Substitutions in a minibinder against a putative Alcanivorax aldolase

The target was the putative 4-hydroxy-4-methyl-2-oxoglutarate aldolase of Alcanivorax borkumensis.

Target sequence: MTFVTCDLCDDNADSVCVVTGLNWLSYGGRDAFGGEIVTVKCFEDNSRVKEHLGTDGKGKVLVVDGGGSLRNALIGDMIAENAVKNGWEGVIIYGACRDVDALAKLDIGVITLGCVPIKSVRRDEGQLNIEITFGGVVFRPGEFVYADNNGIITAPKALV

Starting binder sequence: MEEYEKLLRRILKEVRKINPDAMIFVVFLFEFEGKEMVDAVVLFVDKEIKKKARKIVEEFKEEAKKLNVFVFLWPEEDFEGKENDPDFKEIKGN

Structure prediction before any mutation:
């Protein structure tokens, strides 16, 4: 399925919410992706990120509220490789990633606020599949997200 | 006093009944529309009582959700080096 977020916004102005106020960087091999929202809320601990991406992700995008921390990475090459294996369309992280040269070769979207070479510590903390908020947008599990080089948007139902 | 701070002081008071040395920190404070907001809350507790501390925190879950407060339980040994970290601000007990 192909789309341009600009066109989605033009055609669906009354239903689209646009993430603003943040500078996103695309690290994955897909620079456009979308799907059903699945969420994680965590802080400097990728336990729940690994857990969700280890399950079937066909048609889904994981949206991670990591508190915006750039101190350590919530995803690296091994978790992202597993996400590709499980069919995930992409991962959007309010936080950081690492292993960016490896991520660029993977058939998955990875959009974050930046990268840092230090991994997070797994403390078995975090919450799965709750509403999360960043960039002026509430991400609701079961709704839809679309991302490309122009930005990130959400909608209550599938637009494509 | 901010509403999230009032909530955190109540949580800390209850947790200190089973872990007197427990500490709560807020991380990455910012202002939005005249209100002070937090990106994360870290409660440092003894790892041996983590399950009991989580049950206490869960008693406040509806109030926490209303205030967009999420409390993460970290073991006490992870506190080393945080006392001088400018992003970590302690919420002192009553």
């Amino acid at each position: 399925m192909t789309f341009v977020t600009c066109d989605l916004c033009d055609d669906n102005a009354d239903s689209v919410c646009v993430v603003t106020g943040l500078n996103w960087l695309s690290y994955g091999g897909r620079d456009a992706f979308g799907g059903e929202i699945v969420t994680v809320k965590c802080f400097e601990d990728n336990s729940r990120v690994k857990e969700h991406l280890g399950t079937d992700g066909k048609g889904k995008v994981l949206v991670v509220d990591g508190g915006g921390s750039l101190r350590n990475a919530l995803i690296g090459d091994m978790i992202a490789e597993n996400a590709v294996k499980n069919g995930w369309e992409g991962v959007i992280i309010y936080g950081a990633c690492r292993d960016v040269d490896a991520l660029a070769k993977l058939d998955i979207g990875v959009i974050t606020l930046g990268c840092v070479p230090i991994k997070s510590v797994r403390r078995d903390e975090g919450q799965l599949n709750i509403e999360i908020t960043f960039g002026g947008v509430v991400f609701r599990p079961g709704e839809f997200v679309y991302a490309d080089n122009n930005g990130i948007i959400t909608a209550p139902k599938a637009l494509v | 006093m901010e509403e999230y701070e009032k909530l955190l002081r109540r949580i800390l008071k209850e947790v200190r009944k089973i872990n007197p040395d427990a500490m709560i920190f807020v991380v990455f404070l910012f202002e939005f529309e005249g209100k002070e907001m937090v990106d994360a809350v870290v409660l440092f507790v003894d790892k041996e009582i983590k399950k009991k501390a989580r049950k206490i925190v869960e008693e406040f879950k509806e109030e926490a959700k209303k205030l967009n407060v999420f409390v993460f339980l970290w073991p006490e040994e992870d506190f080393e080096g945080k006392e001088n970290d400018p992003d970590f601000k302690e919420i002192k007990g009553n």

All structures and binding outcomes described here were predicted by computer rather than measured.

The first mutant combined Phe72Leu, Trp74Thr, Asp78Arg and Asp85Glu. In the starting binder, the initial baseline, Phe72 lay against target Lys41, Cys42 and Phe43, and Trp74 against target Phe43 and Arg123, while Asp78 and Asp85 formed salt bridges with target Arg123 and Arg71, respectively. Computed binding fell sharply, and the binder could not be placed reliably. Removing two aromatic rings and setting arginine against arginine were both plausible causes.

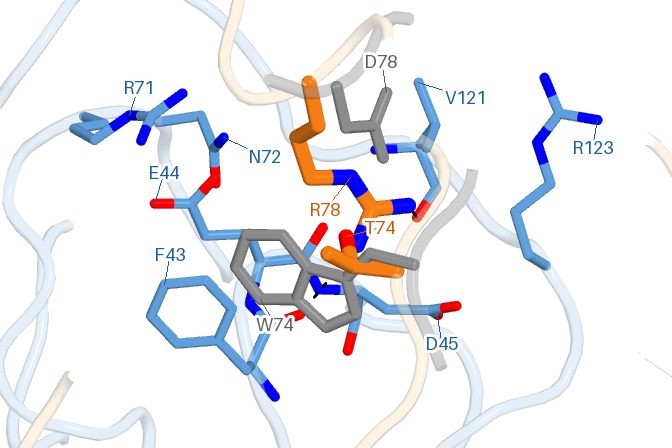
Asp78Arg and Trp74Thr near target Phe43 and Arg123, with old side chains gray, new ones orange and target residues blue. Dashes in these pictures mark polar contacts in a single prediction; the description keeps to bonds found in a majority of the models.

Next came Phe28Asn, Asp39Gln, Phe72Trp and Phe88Asp. Phe28 had touched target Phe43 and Ser69, Asp39 target Lys41 and Gly67, and Phe88 target Arg71. The calculation disfavored the set. Asp88 paired with target Arg71, but binder positions 28, 40, 42 and 72 all left target Phe43, and the lost nonpolar packing probably outweighed the gains.

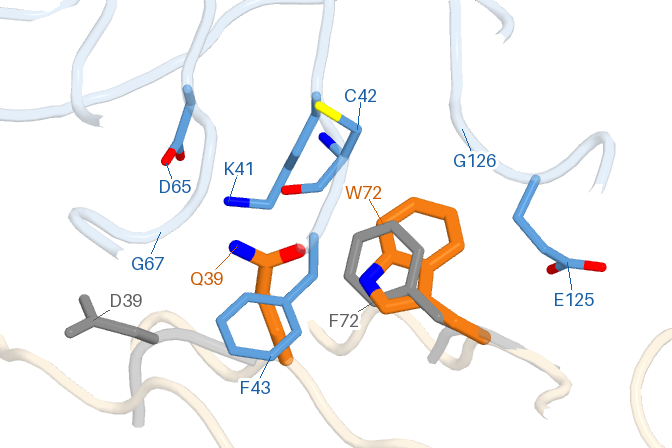
Phe72Trp and Asp39Gln beside target Lys41, Cys42 and Phe43.

Lys82Tyr alone replaced a loop residue that had no lasting contact with the target. The modelled interaction got weaker. The tyrosine rested on target Arg71 and hydrogen-bonded to it, so the contacts did not explain the decline.

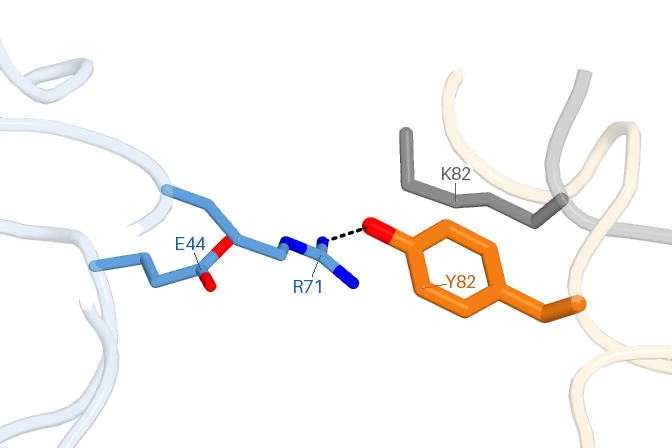
Lys82Tyr with target Glu44 and Arg71.

Ala22Ser, Met23Lys, Val71Ile and Lys89Arg changed residues outside the interface, apart from Val71, which grazed target Glu125. Computed binding held about level, and the baseline was kept. Ile71 made the same marginal contact and the others stayed clear, probably explaining the tolerance.

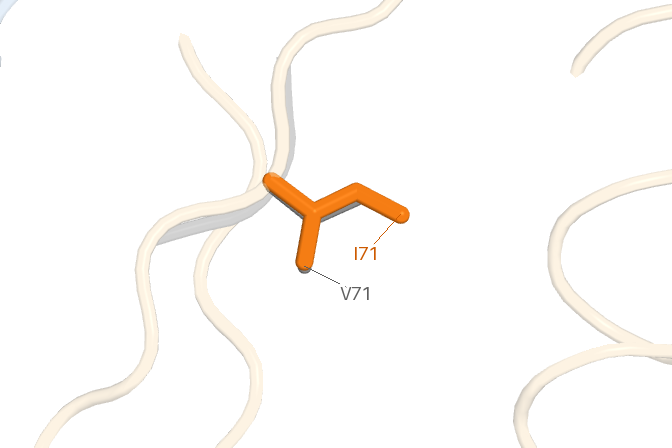
Val71Ile, with no target residue near enough to draw.

Asp39Trp put a large ring on the binder's second strand, where aspartate had touched target Gly67 and made a backbone hydrogen bond to target Lys41. It was computed to be unfavorable. Tryptophan spread over target Lys41 to Phe43 and Asp65 to Gly67, but binder Ala40 and Val42 lost target Phe43, and binder Phe70 lost target Ile130. Its bulk may have disturbed the neighboring fit.

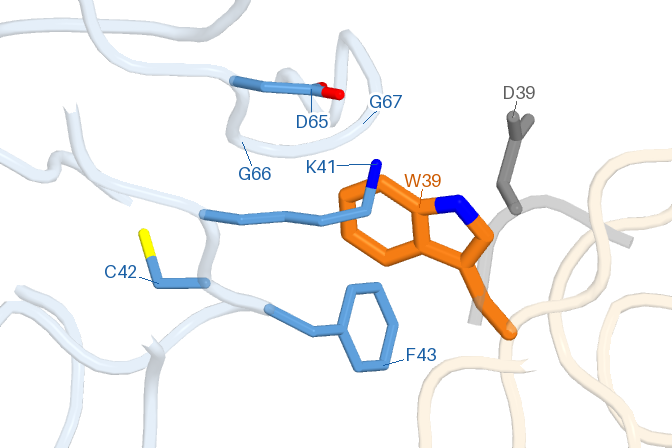
Asp39Trp among target Lys41, Phe43, Asp65 and Gly67.

Val27Phe, Phe28Asp and Val42Ile each altered a residue lying against target Phe43. The modelled interaction hardly changed, and the substitutions were not retained. Asp28 lost contact, while Phe27 reached target Phe43 and Ser69 and Ile42 stayed on that phenylalanine. The new ring seemingly took over the job of the old one next door.

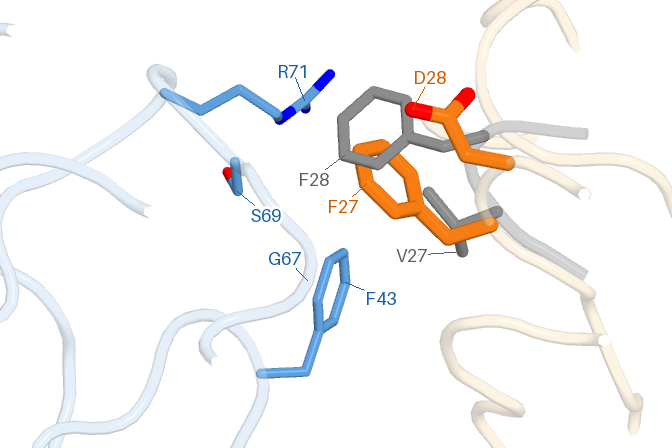
Val27Phe and Phe28Asp near target Phe43 and Ser69.

Arg54His, Asp78Trp and Phe88Asp replaced the binder's salt-bridge partners for target Glu125 and Arg123, along with the ring against target Arg71. The calculation strongly disfavored this mutant. His54 hydrogen-bonded to target Glu125, Trp78 leaned on target Arg123, and Asp88 found no stable partner. Neutral contacts were likely poor replacements for the charge pairs.

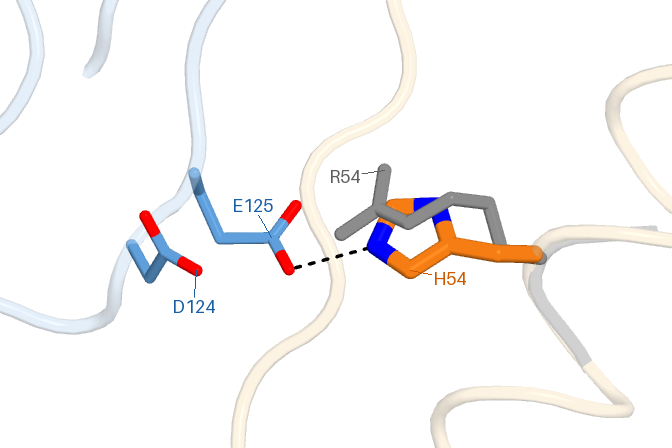
Arg54His beside target Asp124 and Glu125.

Another mutant carried Phe28Pro, Phe30Thr and Phe32His in the first strand and Glu48Lys in the second helix. Of the old residues, only Phe28 had consistently touched the target, at Phe43 and Ser69. Computed binding went up slightly, making this the baseline. Pro28 and Lys48 made no regular contact, but Thr30 hydrogen-bonded to target Tyr94 and His32 met target Gly135 and Gly136. This wider reach may have helped, though no substitution was isolated.

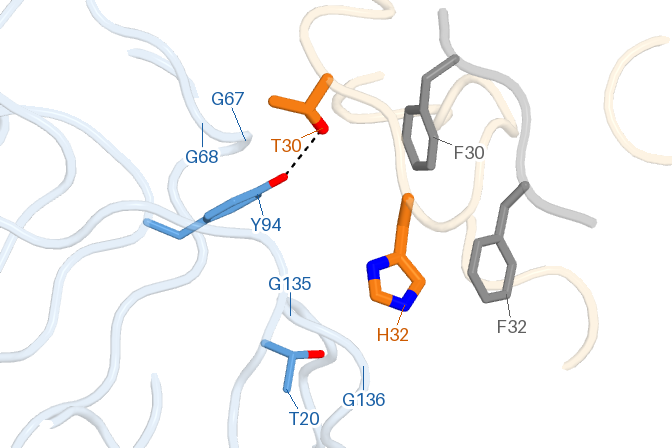
Phe30Thr and Phe32His with target Tyr94, Gly135 and Gly136.

Val27Ile, Asp39Thr, Leu73Lys and Asp78Glu followed, at positions contacting target Phe43, Gly67, Glu125 and Arg123, respectively. The modelled interaction weakened. Those contacts survived, and Lys73 added a salt bridge to target Glu125. The cost may have come from the first strand, where binder Leu29 lost target Ser69 and Thr30 lost target Tyr94, but the cause was unclear.

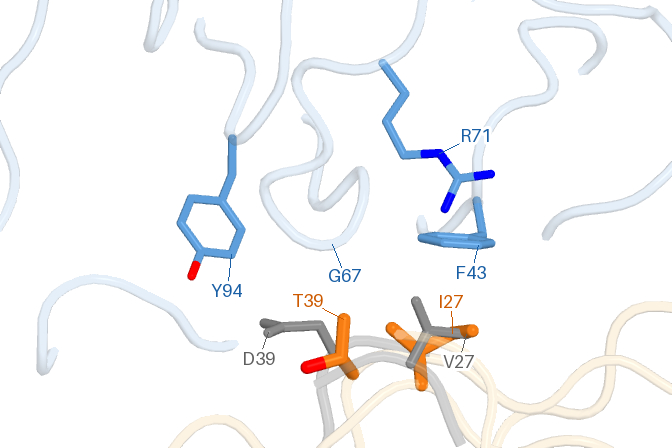
Asp39Thr and Val27Ile near target Phe43, Gly67 and Tyr94.

Thr30Tyr enlarged the residue hydrogen-bonded to target Tyr94. The calculation disfavored it. Tyrosine instead lay against target Thr133 and bonded to its backbone, while binder Leu29 and Phe70 lost target Ser69 and Gln127, respectively. Accommodating the ring perhaps compromised packing elsewhere.

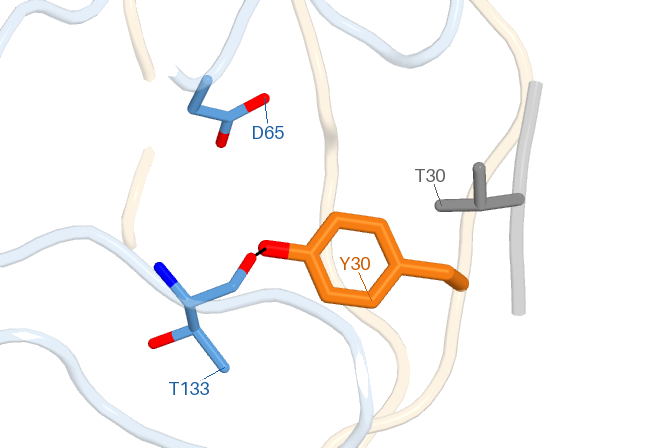
Thr30Tyr with target Asp65 and Thr133.

Phe44Ile trimmed a second-strand residue that had no stable target contact. Computed binding went up, and the mutant became the baseline. Ile44 also stayed off the target, but the binder shifted: Asp39 formed a salt bridge with target Lys41, Val41 met target Phe43, and Asp78 packed against target Arg123. The benefit was probably indirect. Contacts with target Ser69 and Tyr94 disappeared here too, so they were evidently dispensable.

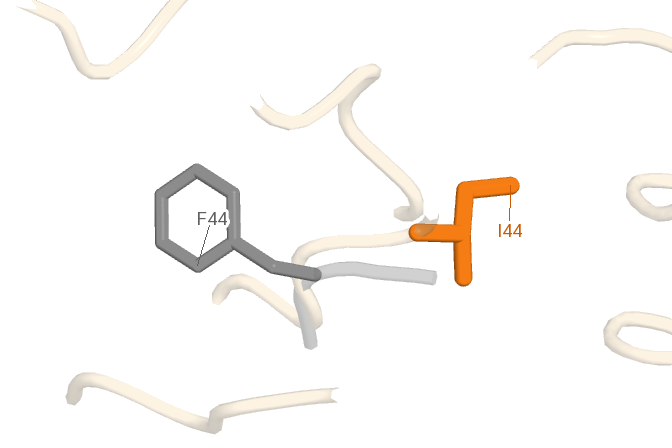
Phe44Ile, with no target residue close enough to show.

Glu31Leu made a first-strand residue with no regular target partner hydrophobic. The calculation was essentially indifferent, and the baseline stood. Leucine did not engage the target either, presumably leaving its nonpolar surface little to contribute.

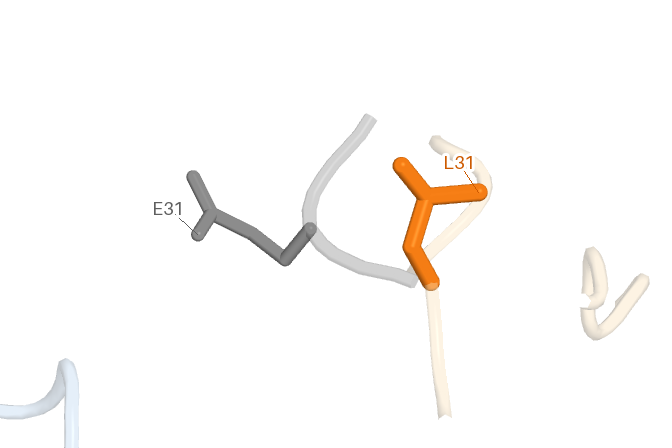
Glu31Leu, with no target residue within drawing range.

Met37Tyr, Phe72Leu and Gly81Glu came together. Met37 had brushed target Thr133, Phe72 had covered target Lys41, Cys42 and Phe43, and Gly81 had lacked a partner. The modelled interaction became much weaker. In a shifted pose, Tyr37 lay on target Thr133, Leu72 kept only target Phe43, and binder Trp74 lost that ring. Leucine was probably too small here, although it was never tested alone.

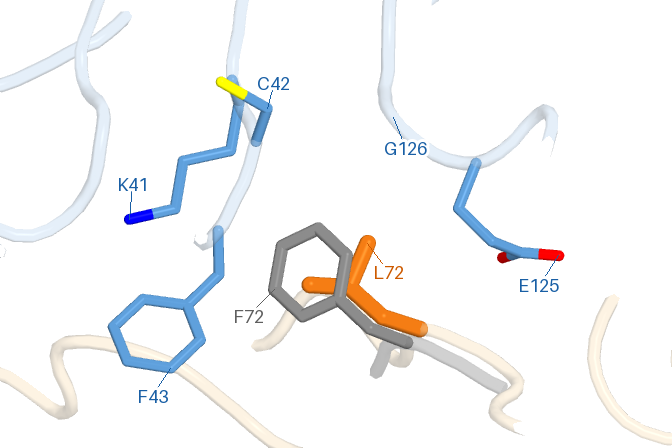
Phe72Leu beside target Lys41, Cys42 and Phe43.

The next mutant joined Thr30Gly, His32Phe and Lys50Arg. Thr30 was by then free of the target, His32 skimmed target Tyr94 and Thr133, and Lys50 engaged target Glu125 and the backbone of target Arg123. Computed binding went down. Phe32 reached target Gly136, and Arg50 kept the polar contacts but stopped packing against target Glu125. The binder also moved, breaking its Asp39 salt bridge and Val41 contact, which may explain the decline.

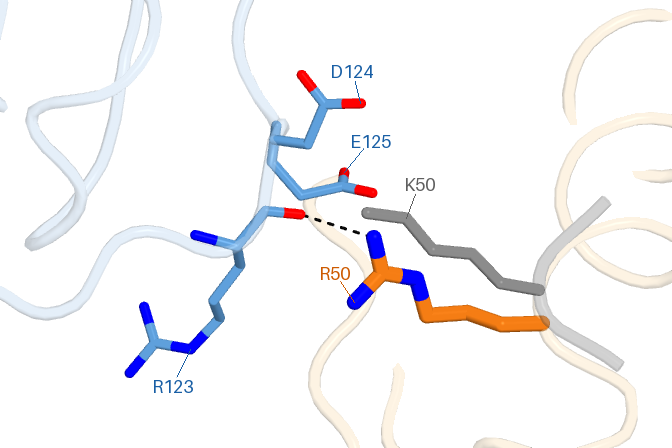
Lys50Arg near target Arg123, Asp124 and Glu125.

Val26Ala and Met37Val were then combined with Lys82Tyr. Val26 had sat outside the interface, while Met37 and Lys82 had only grazed target Thr133 and Glu44, respectively. The calculation favored this mutant, which became the baseline. Ala26 and Val37 made no lasting contact, but Tyr82 lay against target Glu44 and Arg71 and hydrogen-bonded to the glutamate. Since Lys82Tyr alone had been unfavorable, the accompanying or intervening substitutions may have positioned it better.

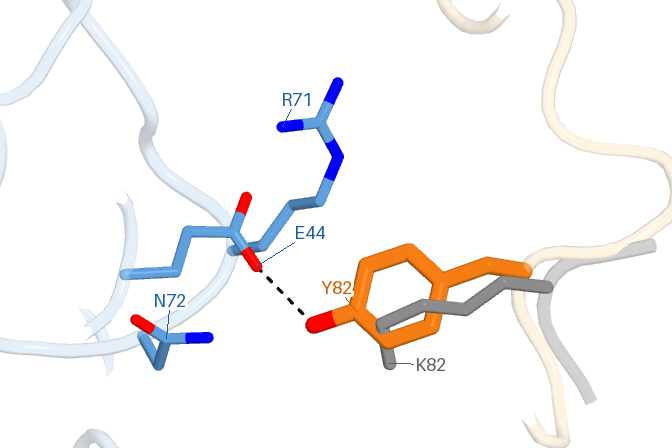
Lys82Tyr among target Glu44, Arg71 and Asn72.

Glu31Tyr, Asp39Asn and Trp74Tyr changed one residue in each strand. In this baseline Glu31 contacted target Phe134 and the Gly135 backbone, Asp39 paired with target Lys41, and Trp74 spanned target Phe43 and Arg123. Computed binding dropped steeply. Tyr31 disengaged, Asn39 turned to target Gly67, and Tyr74 bonded to the backbone of target Phe43 instead of packing against it. Any of these losses could have mattered.

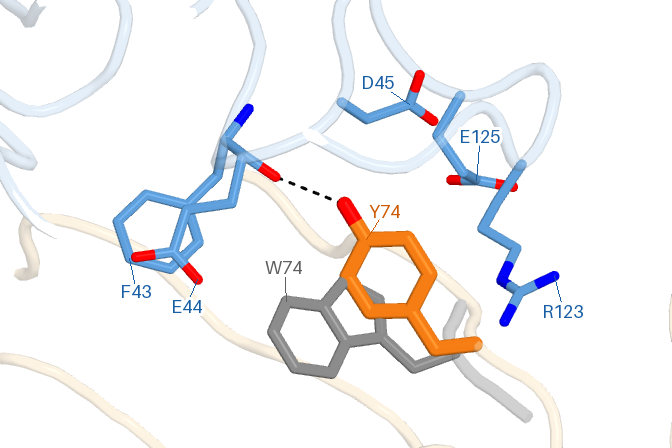
Trp74Tyr with target Phe43, Arg123 and Glu125.

Glu31Tyr and Trp74Tyr were also tried with Lys50Arg and Tyr82Lys, which replaced the lysine at target Arg123 and Glu125 and the tyrosine at target Glu44 and Arg71. The set was computed to be highly unfavorable. Tyr31 again disengaged, Tyr74 again gave up packing on target Phe43, and Arg50 kept only the polar contacts. Lys82 paired with target Glu44 but sat close to target Arg71 and Arg123, probably adding repulsion.

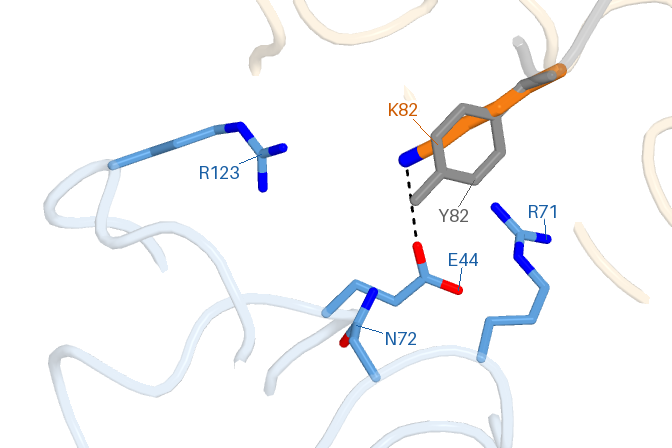
Tyr82Lys near target Glu44, Arg71 and Arg123.

The best design therefore carried Val26Ala, Phe28Pro, Phe30Thr, Phe32His, Met37Val, Phe44Ile, Glu48Lys and Lys82Tyr. Its computed binding was far better than that of the starting binder, and its interface was predicted with confidence.

Final binder sequence: MEEYEKLLRRILKEVRKINPDAMIFAVPLTEHEGKEVVDAVVLIVDKKIKKKARKIVEEFKEEAKKLNVFVFLWPEEDFEGYENDPDFKEIKGN

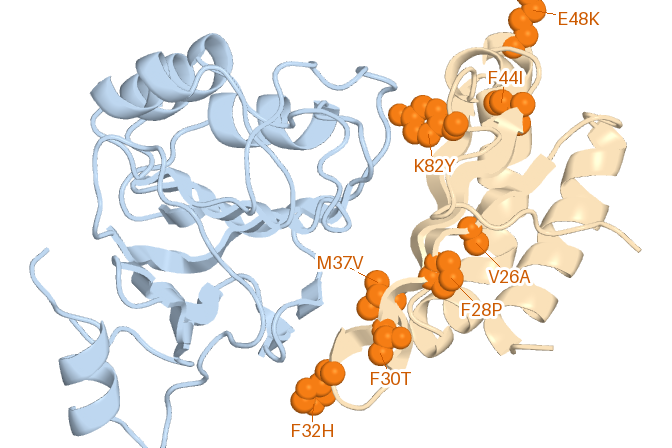
The final complex, with the target pale blue, the binder pale orange and side chains that differ from the start as orange spheres.

Overall, the predictions favored a nonpolar center around target Phe43, supplied by binder Val41, Phe72, Trp74 and Phe88, with Phe70 against target Lys41 and Ile130. Around it they favored complementary charges: binder Asp39 for target Lys41, Asp78 for target Arg123, Asp85 and Asp87 for target Arg71, and Lys50 and Arg54 for target Glu125, which also made a backbone hydrogen bond with binder Leu73. Binder Glu31 extended the interface to target Phe134 and Gly135. Isoleucine at binder position 44 helped without touching the target, whereas Tyr82 was favored only in a combination where it reached target Glu44.

The calculation disfavored tryptophan at binder position 39 and tyrosine at 30, despite their new contacts. It also disfavored every mutant that replaced binder Lys50, Phe72, Trp74, Asp78 or Phe88, though those substitutions always came with others, and both mutants that introduced a positive charge at binder position 78 or 82, beside the target's arginines.